Nanobody design against a Methylobacterium serine acetyltransferase

The target is serine acetyltransferase, an enzyme of cysteine biosynthesis, from an unclassified Methylobacterium; the sequence may cover only one domain. The site spans several strands, their neighboring loops and the edge of a helix.

Target: MSSKWVLSWSQMRDGLRADKEHWKRRGISLPQLHRGYHAIVLYRLARLAHECGFKFIGWGIWIFNNIWTKADLPPSSKIGRGLFLPHPIGVVISGAIGCNAYIGMQVGVGGLLKAPERDIGGGPGLPVIGNNVIIEPRVLVLGLVQISDNITINPGSIILNDINQNNQI

Starting nanobody: EVQLVESGGGLVQPGGSLRLSCAASGRTSSIDVMGWFRQAPGQEREFVALIILIGDVTDYSDSAKGRFTISRDNAKNTVYLQMNSLKPEDTGVYFCAAQTLRGGFKYYWGQGTQVTVSS

Folding the sequences together gives this model.
Amino acid sequence: MSSKWVLSWSQMRDGLRADKEHWKRRGISLPQLHRGYHAIVLYRLARLAHECGFKFIGWGIWIFNNIWTKADLPPSSKIGRGLFLPHPIGVVISGAIGCNAYIGMQVGVGGLLKAPERDIGGGPGLPVIGNNVIIEPRVLVLGLVQISDNITINPGSIILNDINQNNQI
Amino acid sequence: EVQLVESGGGLVQPGGSLRLSCAASGRTSSIDVMGWFRQAPGQEREFVALIILIGDVTDYSDSAKGRFTISRDNAKNTVYLQMNSLKPEDTGVYFCAAQTLRGGFKYYWGQGTQVTVSS
Repeated sequence: MSSKWVLSWSQMRDGLRADKEHWKRRGISLPQLHRGYHAIVLYRLARLAHECGFKFIGWGIWIFNNIWTKADLPPSSKIGRGLFLPHPIGVVISGAIGCNAYIGMQVGVGGLLKAPERDIGGGPGLPVIGNNVIIEPRVLVLGLVQISDNITINPGSIILNDINQNNQI
Repeated sequence: EVQLVESGGGLVQPGGSLRLSCAASGRTSSIDVMGWFRQAPGQEREFVALIILIGDVTDYSDSAKGRFTISRDNAKNTVYLQMNSLKPEDTGVYFCAAQTLRGGFKYYWGQGTQVTVSS
């Protein structure tokens, strides 16, 4: 088996289940009432449409998500399960983020003007962020940056270089 | 949309200095990063310098470090590249670039200004 459609549906359902569980662990009993949770659901729907070959539908969902939540979560971004995004305003994520991430408001993850078009796993010129990271509000992670698992990034930081447990700031 | 216009290029002798300017117009409030690239004939465009507008965080290529300085005038939506101790290998067309993060990774380029370092 397995058509791409069945796998994509399964991945989306698993993702949404993990998202809901993370939100409940954060003390939010009804995540569906929060615009941050809407942003996650809309991102995963847009990604499903994109992966199933309906990319114009995926773009439409992406645009609606941006209007509704003020987050910019392109379907090309690779966001793992269990995302916690309590305040979606001003959030931009292009690249790859692992599972169980906490993303604060006004966080920007994306390419940087100087980067060569090399792809380290998040798309050409885009960051790769590991599992269980905590990215506090107003952080910028830009360019060919790799952030290891279990890292916490303090509010307002601008990250232009790799971070691991040995150089954690 | 964002439009970028470069100025300040020209012919200069080795060891000389030039100051390039890049004026941004249009939807300039959405710009997060500005920078400079250069391209010699037959070669790929290469990074020279950038400035991240929030916090004025700068970064330079290895060839630019210590000789070039990027700065900006927030009131005029203008970014400058001060180039000192110029070498013949600095010759090329210098392009201003801008980057927005909101709405994806949109890049804007100017038309370029020629810099020639020759005796």

All structures and binding outcomes here are computed predictions, with no experiment behind them. Numbering runs sequentially along each chain, without an antibody scheme. Each round alters the working design, the best so far, and every replacement is in the binder.

Round 1. Q99F + G103R changes CDR3, where Gln99 hydrogen-bonds to the backbone of target Gly111 and Leu113, and Gly103's backbone bonds to target Asp72. The predicted loss is large. No reliable pose emerges, perhaps because phenylalanine cannot make glutamine's bonds or arginine strains the loop.

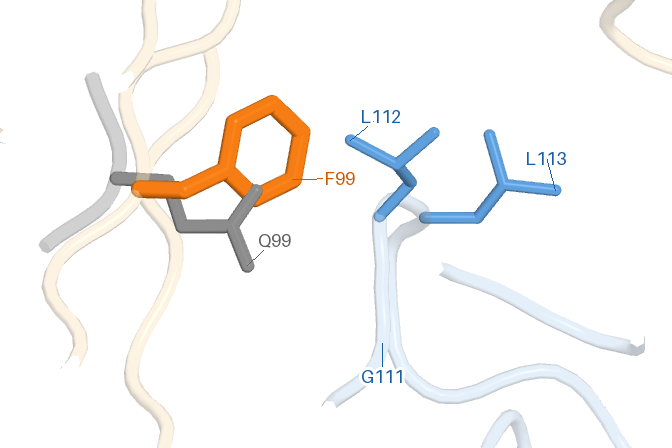
Q99F beside target Gly111, Leu112 and Leu113, with the old side chain gray, the new one orange and target residues blue. Here and below, any dashes link polar atoms that lie close in one sampled model; some don't hold up in repeat predictions, and the text doesn't count them.

Round 2. I52M + I54V alters CDR2, where Ile52 rests against target Ile158 and Leu160, and Ile54 grazes target Leu140 and Ile158. The variant scores below the working design. Its placement is uncertain; flexible methionine may fit this hydrophobic patch less snugly.

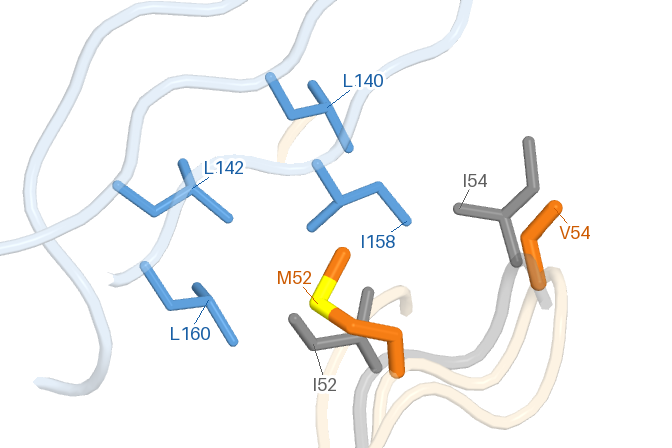
I52M + I54V near target Leu140, Leu142, Ile158 and Leu160.

Round 3. I54A + F105H trims the lightly engaged Ile54 and replaces the CDR3 ring lying along target Val109, Gly110 and Gly111. A predicted gain follows, and both replacements are kept. Ala54 retains the faint contacts, while His105 meets target Ser94, which may prefer a polar neighbor.

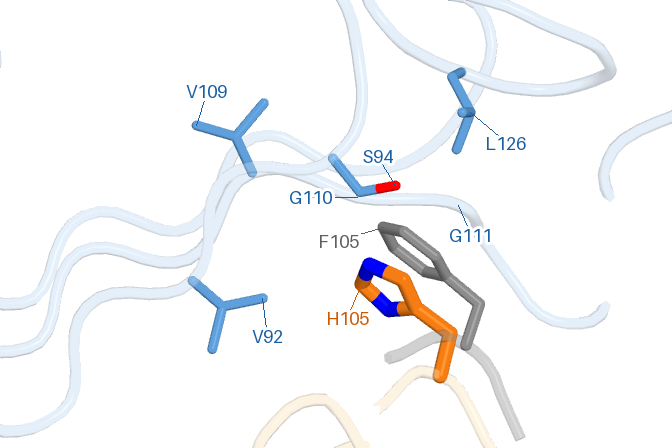
F105H among target Ser94, Val109, Gly110 and Gly111.

Round 4. I52Y + Q99L replaces Ile52, now against target Leu142, Ile158 and Leu160, along with the hydrogen-bonding Gln99. This scores far below the working design. The complex cannot be modelled with confidence: tyrosine may be too bulky, and leucine has no amide to offer the target backbone.

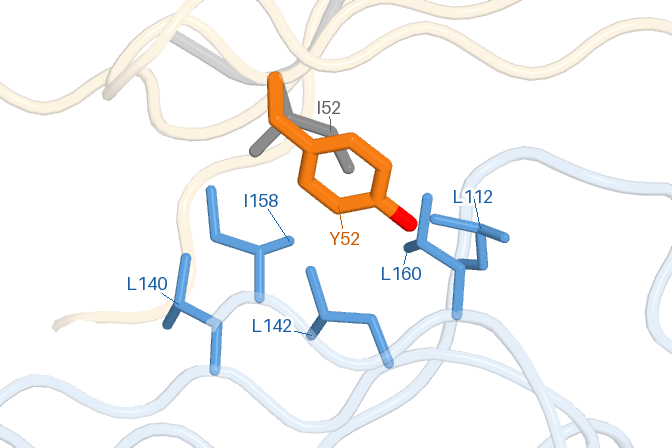
I52Y with target Leu142, Ile158 and Leu160.

Round 5. G35A + Q99I changes CDR1's Gly35, which just reaches target Leu113, and Gln99, which both bonds to and lies against that loop. Again the predicted loss is large. Ala35 makes no stable contact. Ile99 still touches target Leu112 and Leu113 but forms no hydrogen bonds, suggesting that nonpolar contact alone is insufficient here.

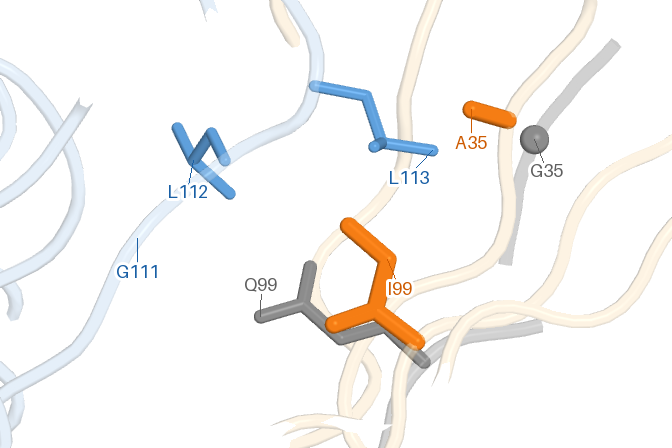
G35A + Q99I beside target Gly111, Leu112 and Leu113.

Round 6. G35D + L101W replaces Gly35, at the edge of target Leu113, and CDR3's Leu101, which sits on target Val92 and Leu142. The variant scores level with the working design and is not kept. Asp35 contacts Leu113, while Trp101 gives up Val92 but bonds to target Gly111's backbone, so the changes may cancel.

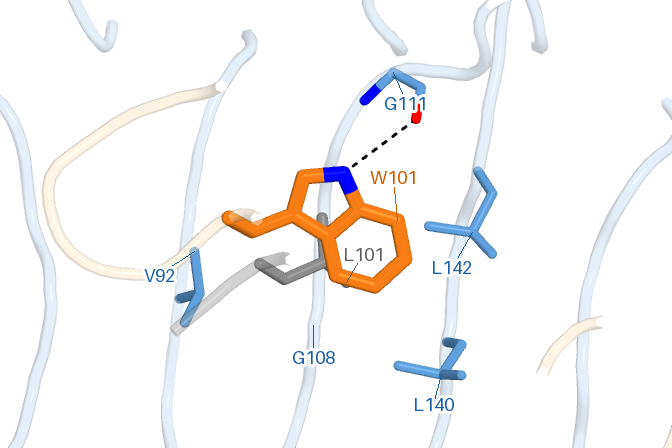
L101W near target Val92, Gly111 and Leu142.

Round 7. G35A + L101H revisits the same positions, facing target Leu113 and the Val92–Leu142 pair. The result is a predicted loss. Ala35 adds little, and His101 only brushes Val92. Binder Arg102 and Gly103 gain contacts, but these apparently cannot make up for uncovering Leu142.

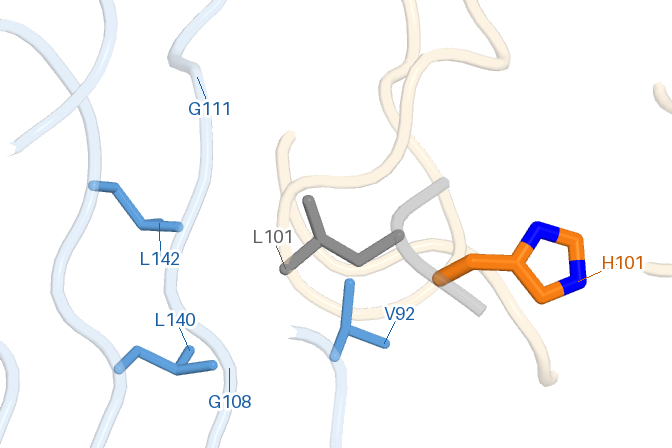
L101H near target Val92 and Leu142.

Round 8. I52L + A54S changes Ile52, on target Leu142, Ile158 and Leu160, and Ala54, loosely beside target Leu140 and Ile158. The pair scores far below the working design. Leu52 misses Leu160, and Ser54 brings a hydroxyl to a nonpolar surface, though such small shifts hardly explain so large a drop.

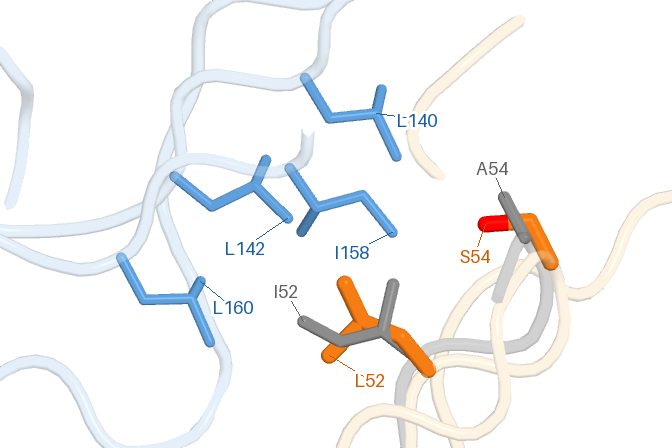
I52L + A54S with target Leu140, Leu142, Ile158 and Leu160.

Round 9. R102A + H105Q replaces CDR3's Arg102, which skims target Asp72, and His105, against target Ser94. The predicted gain is large, and both carry forward. Gln105 hydrogen-bonds to target Ser94 and the Gly111 backbone and contacts Gly110 and Leu126. Ala102 stays peripheral, while binder Leu101 gains target Gly108. The amide's bonds are a plausible cause, though removing arginine may also help.

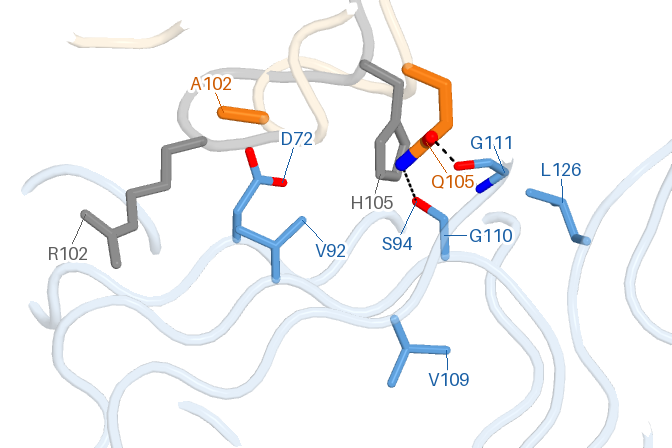
R102A + H105Q among target Asp72, Ser94, Gly110, Gly111 and Leu126.

Round 10. G35L + Q105L puts leucine at Gly35, near target Leu113, and at Gln105, bonded to target Ser94 and Gly111. It scores below the working design. Leu105 touches only Gly111, without hydrogen bonds. Leu35 reaches Leu113 but may crowd it, since binder Val33, Ala97 and Gln99 lose their packing there.

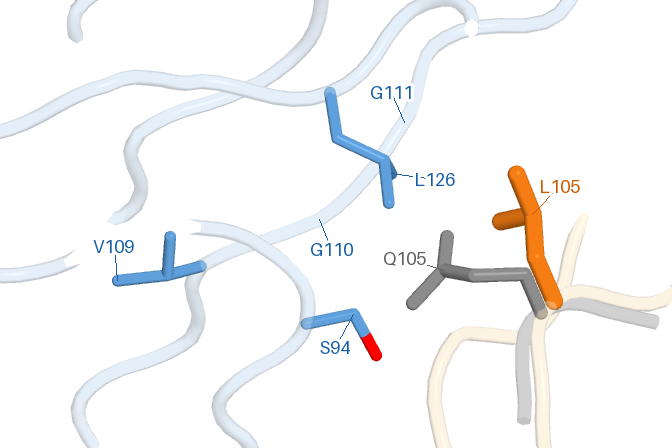
Q105L beside target Ser94, Gly110, Gly111 and Leu126.

Round 11. L101V + Y107A shortens Leu101, spanning target Val92, Gly108, Gly110 and Leu142, and CDR3's Tyr107, against target Leu113. A large predicted loss results. Val101 no longer reaches Gly110, Ala107 scarcely meets Leu113, and neighboring contacts fall away, probably because too little side chain remains to fill the interface.

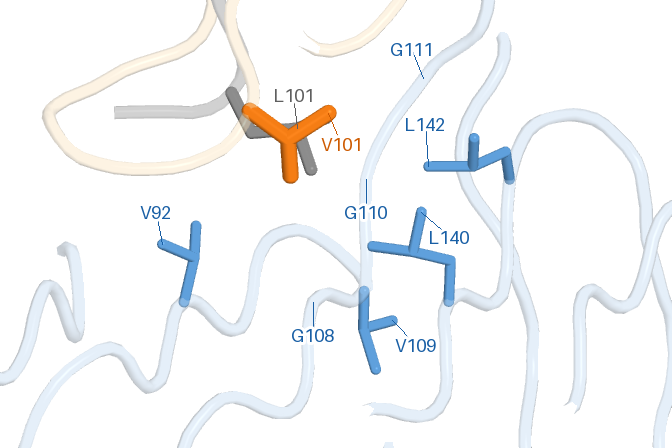
L101V with target Val92, Gly108, Gly110 and Leu142.

Round 12. L101Q + G104W replaces the same leucine on the Val92–Leu142 patch and CDR3's Gly104, in faint contact with target Trp62. The variant scores far below the working design. Gln101 finds no lasting partner. Trp104 bonds to target Asp72, but binder Gly103 loses its bond there and Gln105 loses its bond to target Ser94, suggesting a displaced loop.

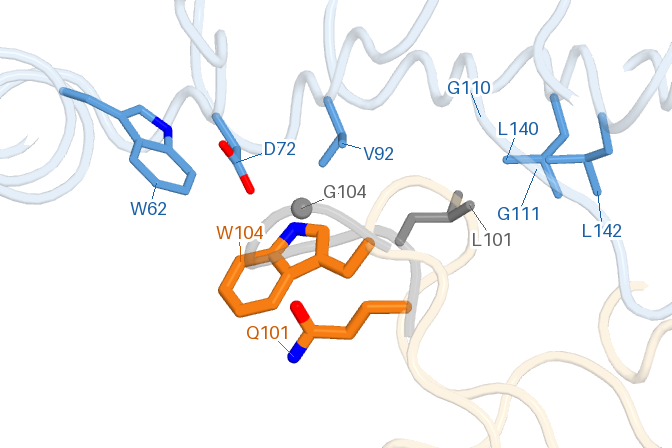
L101Q + G104W near target Trp62, Asp72, Val92 and Leu142.

Round 13. G35D + Y107E changes two neighbors of target Leu113, the marginal Gly35 and the closely packed Tyr107. This brings a predicted gain, and both join the working design. Asp35 and Glu107 each contact Leu113, while binder Val33 and Ala97 let go of it. Neither acid gains a salt bridge, so the contacts leave the gain unexplained.

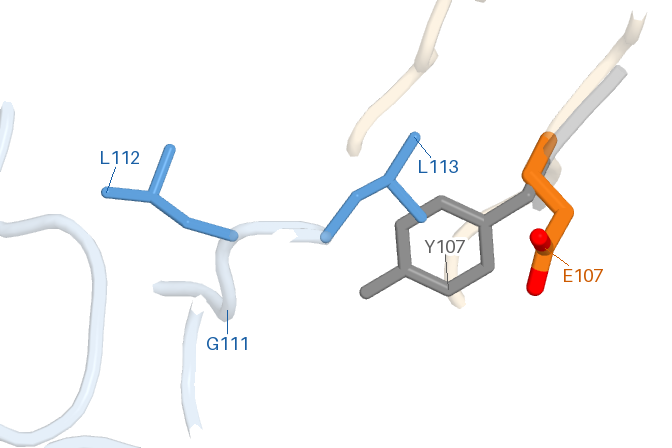
Y107E beside target Gly111, Leu112 and Leu113.

Round 14. I52W + Q105S enlarges Ile52, on target Leu142, Ile158 and Leu160, and shortens Gln105, bonded to target Gly111's backbone. The predicted loss is large, with no dependable pose. Tryptophan may overfill the patch, and serine is probably too short to reach that backbone.

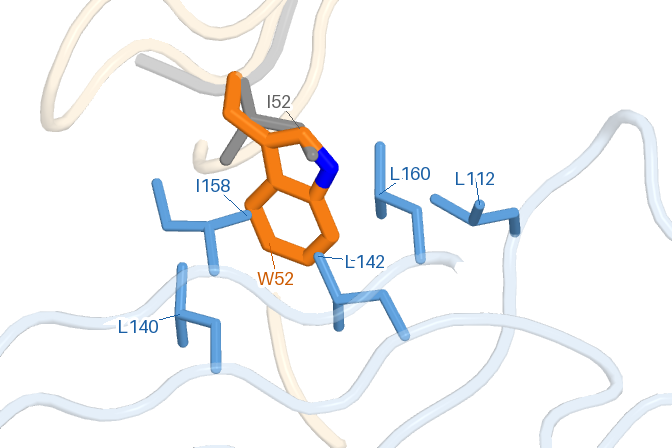
I52W laid onto the earlier design's pose, near target Leu142, Ile158 and Leu160.

Round 15. D35G + L53F removes Asp35's side chain from target Leu113 and replaces CDR2's Leu53, which has no consistent target contact. It scores below the working design. Gly35 hardly reaches Leu113 and Phe53 stays unengaged. This hints that Asp35 helps, although Phe53 could disturb CDR2.

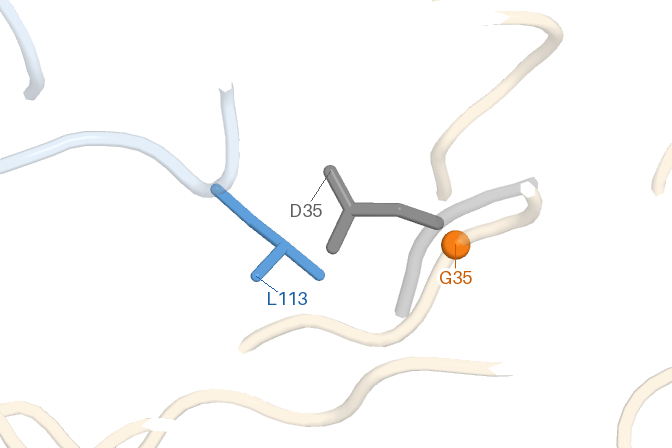
D35G beside target Leu113.

The best design comes from round 13 and carries G35D + I54A + R102A + F105Q + Y107E. It scores far above the start, with a confidently predicted interface.

Final nanobody: EVQLVESGGGLVQPGGSLRLSCAASGRTSSIDVMDWFRQAPGQEREFVALIILAGDVTDYSDSAKGRFTISRDNAKNTVYLQMNSLKPEDTGVYFCAAQTLAGGQKEYWGQGTQVTVSS

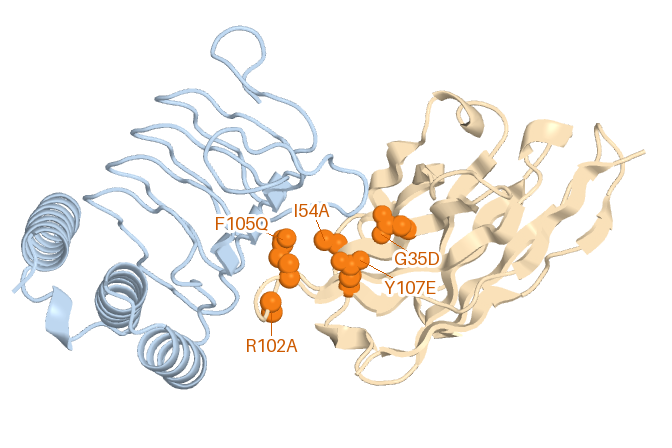
The final complex, with the target pale blue, the binder pale orange and side chains that differ from the start as orange spheres.

The predictions favor hydrophobic cover over the target's strands and polar partners for its exposed backbone, though replacements came in pairs, so individual credit is inferred. Binder Ile52 suits target Leu142, Ile158 and Leu160, and binder Leu101 suits target Val92 and Leu142. Glutamines at binder 99 and 105 bond to target Gly111's backbone, while binder Gly103 holds target Asp72. Target Leu113 is enclosed by binder Asp35, Phe37 and Glu107, and target Lys114 pairs with binder Asp59. Alanine suffices at binder 54 and 102.

The predictions argue against nonpolar replacements for either glutamine, exchanging Ile52 even for leucine, smaller or polar side chains at binder 101, and bulk at binder 103 or 104.